# Designing a minibinder against a DUF317 domain

How can a small helical protein grip a surface made mostly of loops? This site on a DUF317 domain-containing protein from Rhodothermales mixes positively charged arginines with histidines, nonpolar prolines and glycines that offer little but backbone. A binder has to accommodate all of these while competing with water for every polar group.

Target sequence: MPAAPADLSLDYRWSAGSMPPPHHYAVRIRLDADGAEVALRPGYAGADTPTWTVPLTPTAFDRETLVTALREAGLFEADWTPRRPRHIGGSGWTLRVTAEGRSVSVPRDAVAEAGDPAAVETAVRALVPDAVWADLRARRQAFIAAPG

Starting binder, 72 residues: GLSEKEKEQILEVFKILARENIGEDLTEKEADAIIKFFEENKPPGQEITDDYVYWEANLVDKYLEENPEEYN

Predicted structure:
């Protein structure tokens, strides 16, 4: 596999559907030349809602694998447009990727004839090791179970 | 129909959802369509509560898809 571009950066944001507090949650995955992280917020944005952030250490091979998977999913070739009408209550995600001096944005609920949104999301989420997902799920379950 | 207090409660939840999921305000046409959904589909006797509105929002999305001219 070719080396990942030196300017590779990524910002993925996902939110759960319209569940009442405390069941709603959101996830962010970020990557740049200096590192990566995943964050989970167990609720709607607000002063009293915590965010749990876990640093990630993707290897050069992980970065190469990510770029290859995104390329195969059509990320850089597709014309990503938002679905109309826009969904207000459904779960969904957005993505911004910079690579080789180009930036691509995938809007929420995007459609594209030459792209595969499910494959794009799968590739990005693979940055997060299973053990980290398991820890975040456990933290969220404890948060939901807390009194009050 | 819905009282003005009930309409305000419904729209406050959807403003939270729009901020969270879209990062933008509701349009006036979206707000009107949301209220119309609840007027047409709320069961008799069902109280308008925040939880009820949150859970119904996925059905509102389907309603908007099925009635595109009402919010375009």
């Amino acid at each position: 596999m070719p080396a990942a571009p030196a300017d590779l950066s990524l910002d993925y944001r996902w939110s759960a559907g319209s569940m009442p507090p405390p069941h709603h949650y959101a996830v962010r995955i970020r990557l740049d030349a200096d590192g990566a992280e995943v964050a989970l917020r167990p609720g709607y944005a607000g002063a009293d809602t915590p965010t749990w952030t876990v640093p990630l250490t993707p290897t050069a091979f992980d970065r190469e694998t990510l770029v290859t998977a995104l390329r195969e999913a059509g990320l850089f070739e597709a014309d990503w447009t938002p679905r109309r009408p826009r969904h207000i209550g459904g779960s969904g995600w957005t993505l911004r990727v910079t690579a080789e001096g180009r930036s691509v944005s995938v809007p929420r609920d995007a459609v594209a004839e030459a792209g595969d949104p499910a494959a794009v999301e799968t590739a990005v989420r693979a940055l997060v090791p299973d053990a980290v997902w398991a820890d975040l799920r456990a933290r969220r379950q404890a948060f939901i179970a807390a009194p009050g | 129909g819905l009282s003005e207090k009930e309409k305000e409660q419904i729209l406050e939840v959807f403003k939270i959802l729009a901020r969270e999921n879209i990062g933008e305000d509701l349009t006036e046409k979206e707000a009107d369509a949301i209220i119309k959904f609840f007027e047409e589909n709320k069961p008799p006797g069902q109280e308008i509560t925040d939880d009820y509105v949150y859970w119904e929002a996925n059905l509102v999305d389907k309603y908007l898809e099925e009635n595109p001219e009402e919010y375009n």

Nothing here is measured in a lab: both the structures and the effect of each mutation are computed predictions. Every mutation is in the binder, and each variant is built on, and compared with, the best design so far.

## 1. E20L

Q: What does E20L, in helix 1, do?

A: It ranks far worse. The glutamate forms a salt bridge with target R41, hydrogen-bonds to target H24 and lies against H24 and Y44. With leucine, the complex cannot be modelled reliably. Leucine offers neither charge nor hydrogen bonding, which probably explains the loss.

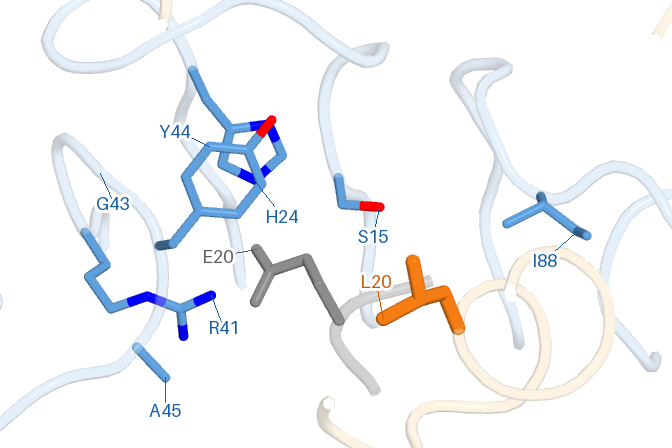
E20L laid onto the earlier design's pose, with the old side chain gray, the new one orange and target residues, including H24, R41 and Y44, blue. Throughout, dashed lines are the polar contacts of just the one model drawn; the text counts only contacts that most of the models share.

## 2. E65N

Q: How does E65N fare in helix 3?

A: It is predicted to impair binding. Asparagine keeps the hydrogen bond to target H87 but loses the glutamate's packing against P85 and H87. It also removes a negative charge near target R83, so the hydrogen bond alone seems insufficient.

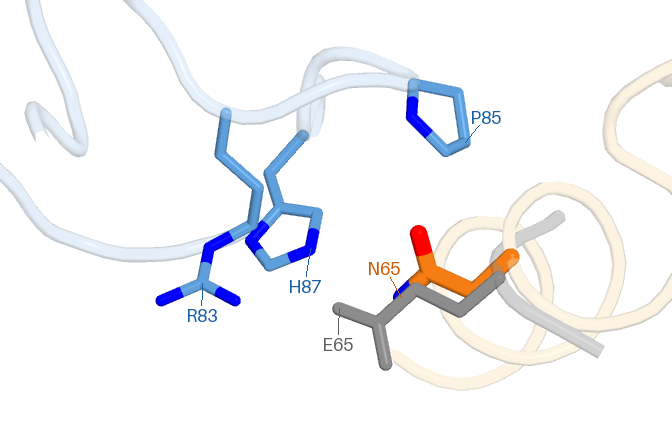
E65N beside target R83, P85 and H87.

## 3. E20Y, D51V and W55I

Q: What if E20Y in helix 1 joins D51V and W55I in helix 3?

A: The variant ranks far worse, and its placement is uncertain. It gives up the E20 salt bridge and replaces D51, which rests on target P20, and W55, which covers target M19 and P20. Losing the glutamate might suffice, judging by E20L, but the effects cannot be separated.

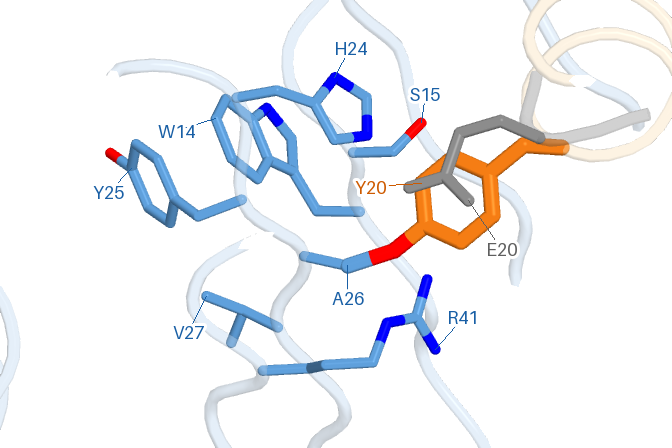
E20Y among target residues including S15, H24 and R41.

## 4. F14M

Q: Does F14M, in helix 1, make a difference?

A: The ranking is about the same. Methionine packs against target I88 as phenylalanine does, and binder L64 gains contact with target P85. Either hydrophobic side chain appears adequate at position 14. The starting design remains the best so far.

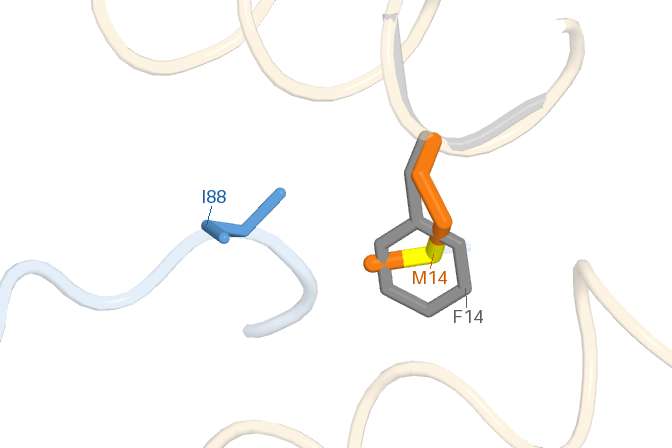
F14M next to target I88.

## 5. L26M, L64M and E65K

Q: What follows from L26M in a loop, with L64M and E65K in helix 3?

A: Together they are expected to reduce affinity. Both methionines, like the leucines before them, only graze the target. Lysine still lies against target H87, but loses the hydrogen bond and the P85 contact and brings positive charge near R83. Repulsion is a plausible cause, though it is not isolated.

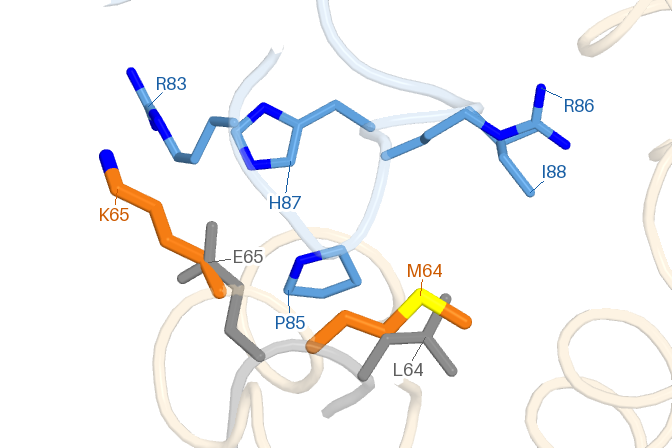
E65K and L64M near target R83, P85, R86 and H87.

## 6. G45D

Q: What about the loop mutation G45D?

A: Predicted binding is essentially unchanged. Neither glycine nor aspartate makes lasting contact with the target, so the added charge apparently has no partner. The mutation is not kept.

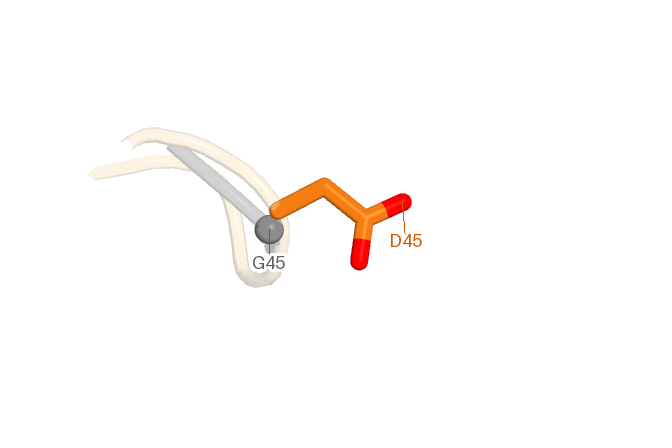
G45D, with no target residue close enough to be drawn.

## 7. E30L, N58D and D61E

Q: How does E30L in helix 2 combine with N58D and D61E in helix 3?

A: This variant ranks far worse, with no dependable binding arrangement. E30L removes a salt bridge to target R86. D61 hydrogen-bonds to the backbone of target I88, G89 and G90, a fit that the longer glutamate may spoil. N58D adds negative charge at the edge of that same loop. Any of these could contribute.

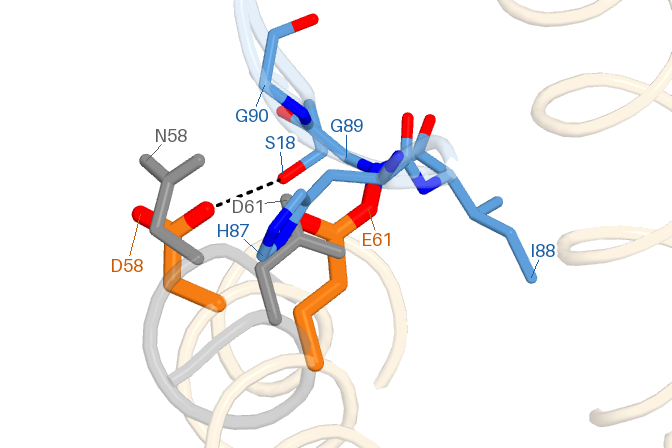
D61E and N58D by target S18, H87, I88, G89 and G90.

## 8. I16T, Y54A and Y71L

Q: What happens with I16T in helix 1, Y54A in helix 3 and Y71L near the C-terminus?

A: Binding is predicted to be greatly impaired, and no trustworthy pose emerges. Originally, I16 touches target Y44 and Y71 touches target P85. Y54 spreads across target S18, M19, P20, P21 and Y44, with its backbone hydrogen-bonded to S18. Removing that broad ring is the likeliest cause, although the other mutations may share responsibility.

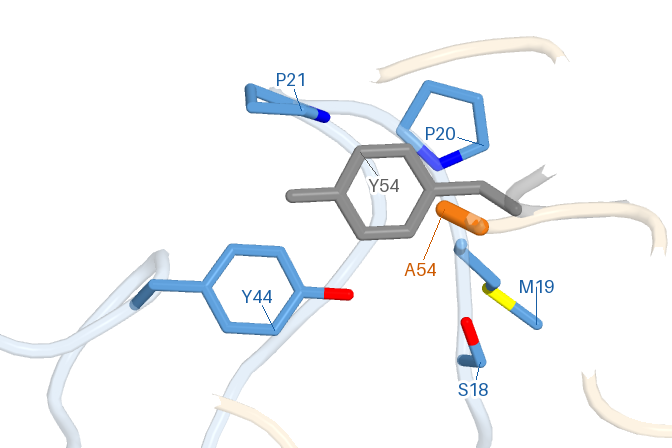
Y54A facing target S18, M19, P20, P21 and Y44.

## 9. I22F

Q: What is the effect of I22F, in helix 1?

A: It ranks better and becomes the best design so far. Isoleucine contacts target R86 and I88, whereas phenylalanine reaches R86, H87 and R108. An aromatic face plausibly suits these flat, often positively charged side chains. Binder E30 also gains contact with target I88. The improvement comes even though binder N21 loses its backbone hydrogen bond to target R108 and binder E65 loses its packing.

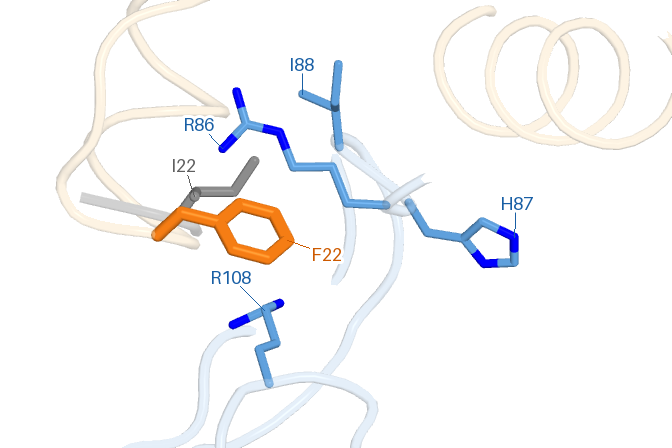
I22F among target R86, H87, I88 and R108.

## 10. E24R

Q: With F22 in place, what does the loop mutation E24R do?

A: It is expected to reduce affinity. A salt bridge to target R86 gives way to neighbouring positive charges. R86 also loses its salt bridge with binder E30 and its hydrogen bond to the backbone of binder D25. Repulsion seems to unsettle this whole network, and packing gained elsewhere does not compensate.

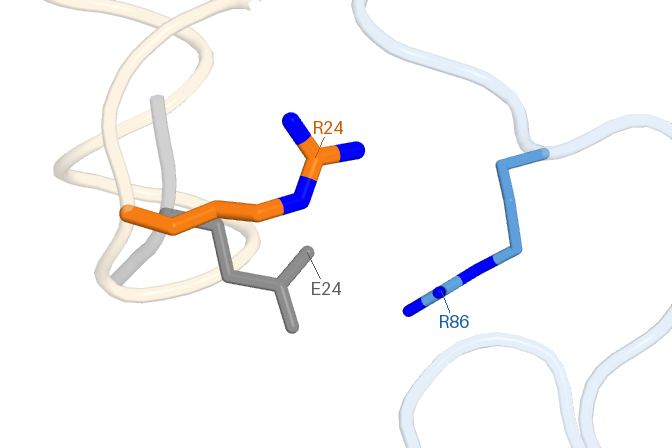
E24R beside target R86.

## 11. E20F, N21E and Y71D

Q: How do E20F and N21E in helix 1 fare alongside Y71D?

A: They rank far worse. Phenylalanine packs against target S15, H24 and Y44 but cannot replace the glutamate's polar bonds. N21E trades hydrogen bonds with target S15, R108 and the I88 backbone for one with the G89 backbone, which binder D61 no longer bonds to. D71 loses hold of target P85. No single cause is isolated, but every replacement of E20 has gone poorly.

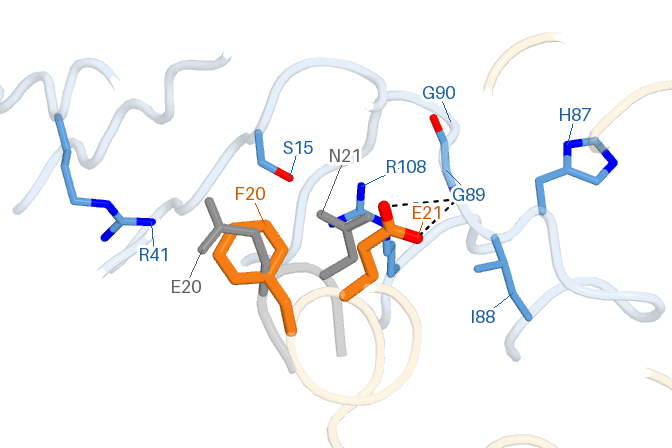
E20F and N21E near target S15, R41, I88, G89 and R108.

## 12. D50P

Q: What does D50P do in helix 3?

A: The ranking hardly moves, and the mutation is not retained. Neither residue steadily touches the target. Proline can disrupt a helix, but is often tolerated in the first turn, where this position appears to lie.

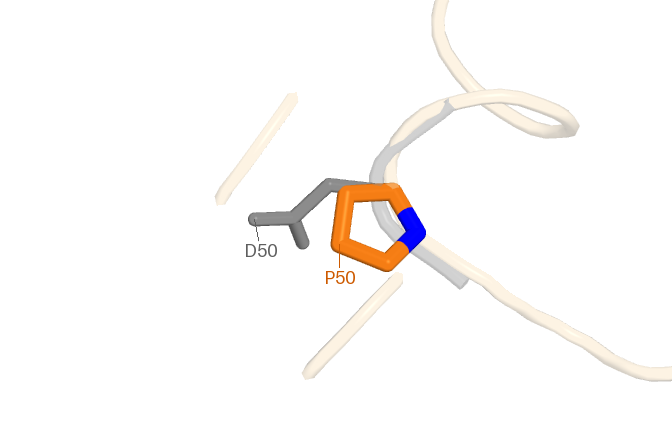
D50P, with no target residue within drawing range.

## 13. D50P, L64A and Y71F

Q: And if D50P comes with L64A and Y71F?

A: The combination is predicted to improve binding, and all three mutations are carried forward. Alanine settles against target P85, which leucine only brushes, and phenylalanine keeps the tyrosine's contact there. Binder N72 also reaches P85, and binder E65 regains its packing against target H87. A smaller residue at 64 may let the binder's end approach more closely. D50P alone makes little difference, so the gain probably involves L64A, Y71F or both.

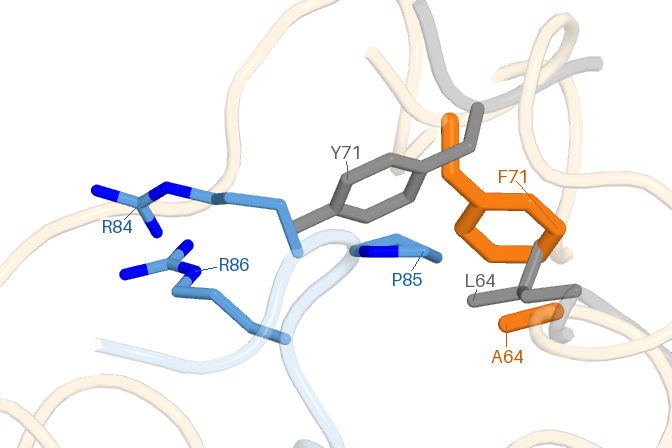
Y71F and L64A around target R84, P85 and R86.

## 14. E65D

Q: What comes of E65D in helix 3?

A: It ranks better, giving a new best design so far. Both acids hydrogen-bond to and pack against target H87, so the contacts do not explain the gain. Aspartate may hold the charge in place with less flexibility. Since the similarly sized asparagine ranks worse in the starting design, shortness alone is probably not enough.

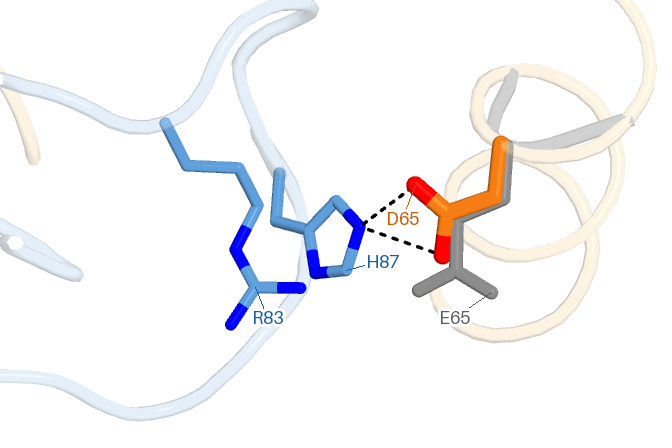
E65D beside target R83 and H87.

## 15. F14Y, L26Y and A64H

Q: What results from F14Y in helix 1, L26Y in a loop and A64H in helix 3?

A: Expected affinity falls sharply. Y14 still contacts target I88, and Y26 remains marginal to the interface. Histidine loses the alanine's contact with target P85, as do binder P68 and N72 their own. Bulk at 64 may displace the binder's end, though the tyrosines could also matter.

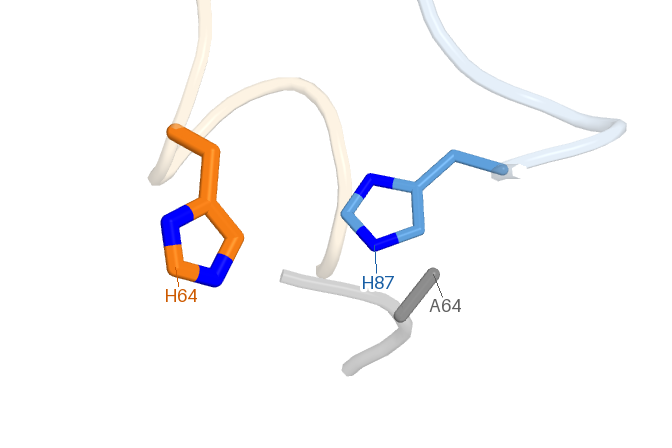
A64H near target H87, with the old binder laid onto the new pose.

## 16. E24A, E30N and P68G

Q: What about E30N in helix 2, with the loop mutations E24A and P68G?

A: The variant ranks far worse. None of the new residues keeps steady contact: the salt bridges to target R86 disappear, along with P68's packing against target P85. The binder shifts, and its D25 and D61 lose hydrogen bonds. Stripping the acids from around R86 is a likely contributor, but the flexible glycine may be another.

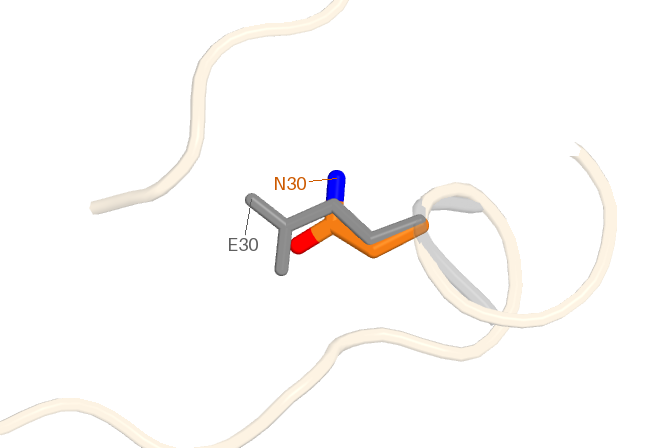
E30N, with the old binder laid onto the new pose and no target residue near enough to draw.

## 17. F22Y, E30K and F71Y

Q: How do F22Y in helix 1, E30K in helix 2 and F71Y in the tail perform?

A: They are predicted to impair binding severely. Y22 preserves the ring's contacts and adds a hydrogen bond to the backbone of target H87. However, K30 puts positive charge beside target R86 in place of a salt bridge, and Y71 only skims target P85. The charge reversal is the leading suspect, by analogy with E24R, but is not tested alone.

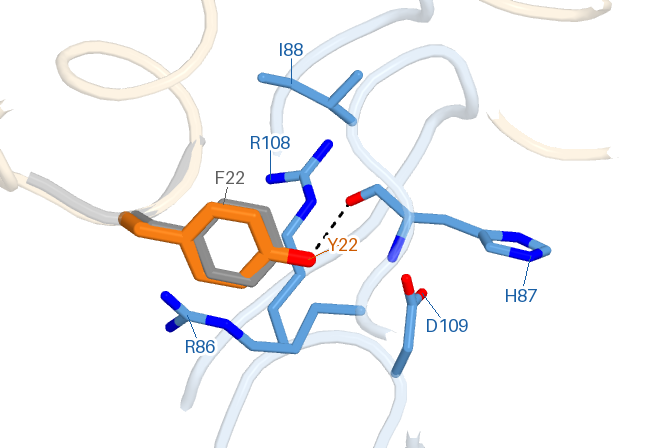
F22Y among target R86, H87, I88, R108 and D109.

## 18. A57L

Q: What does A57L do in helix 3?

A: It ranks far worse. Alanine lies just within reach of target S18 and G89. Leucine packs against S18, while binder E20 loses its packing against target H24. The larger side chain may wedge the surfaces apart, although these modest contact changes do not fully explain so large a drop.

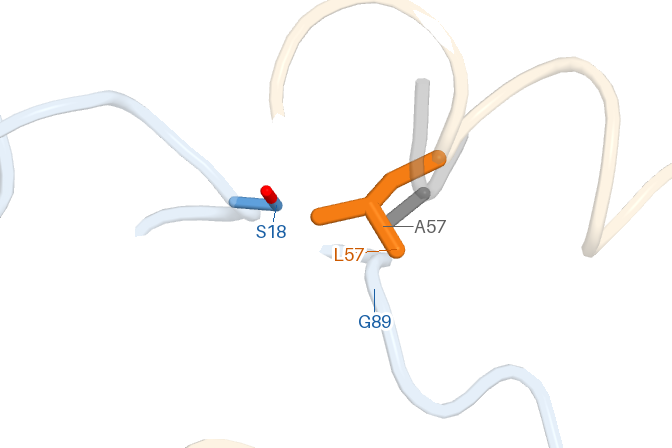
A57L near target S18 and G89.

## What this target wants from a binder

The overall best is variant 14, carrying I22F, D50P, L64A, E65D and Y71F. It ranks far better than the start, and its interface is predicted with confidence.

Final sequence: GLSEKEKEQILEVFKILARENFGEDLTEKEADAIIKFFEENKPPGQEITPDYVYWEANLVDKYADENPEEFN

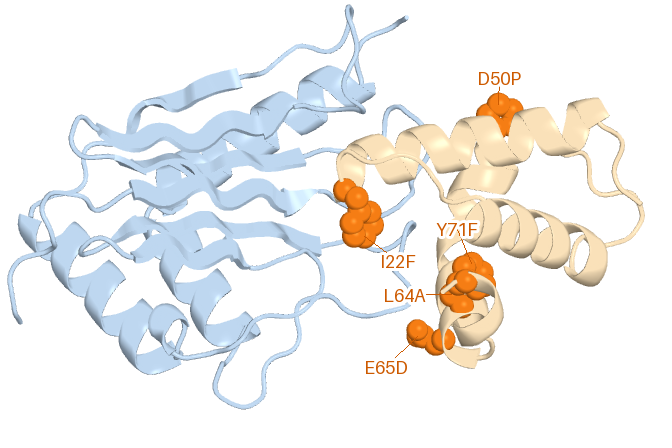
The whole final complex, with the target pale blue, the binder pale orange and side chains that differ from the start as orange spheres.

The predictions favor acids facing the target's basic residues: binder E20 at target R41 and H24, binder E24 and E30 around target R86, and aspartate at 65 beside target H87. They also favor phenylalanine at 22, against target R86, H87 and R108.

Other features appear worth keeping, though they are changed only in combinations. Binder N21 and D61 hydrogen-bond to the target's I88–G90 backbone, and binder Y54 and W55 cover target M19 and P20. Binder A64, P68 and F71 give target P85 a nonpolar surround.

Binder position 14 accepts phenylalanine or methionine, while the mutations tried at 45 and 50 matter little alone. The predictions argue against hydrophobic replacements for E20, positive charge near target R83 or R86, and extra bulk at binder position 57 and probably 64.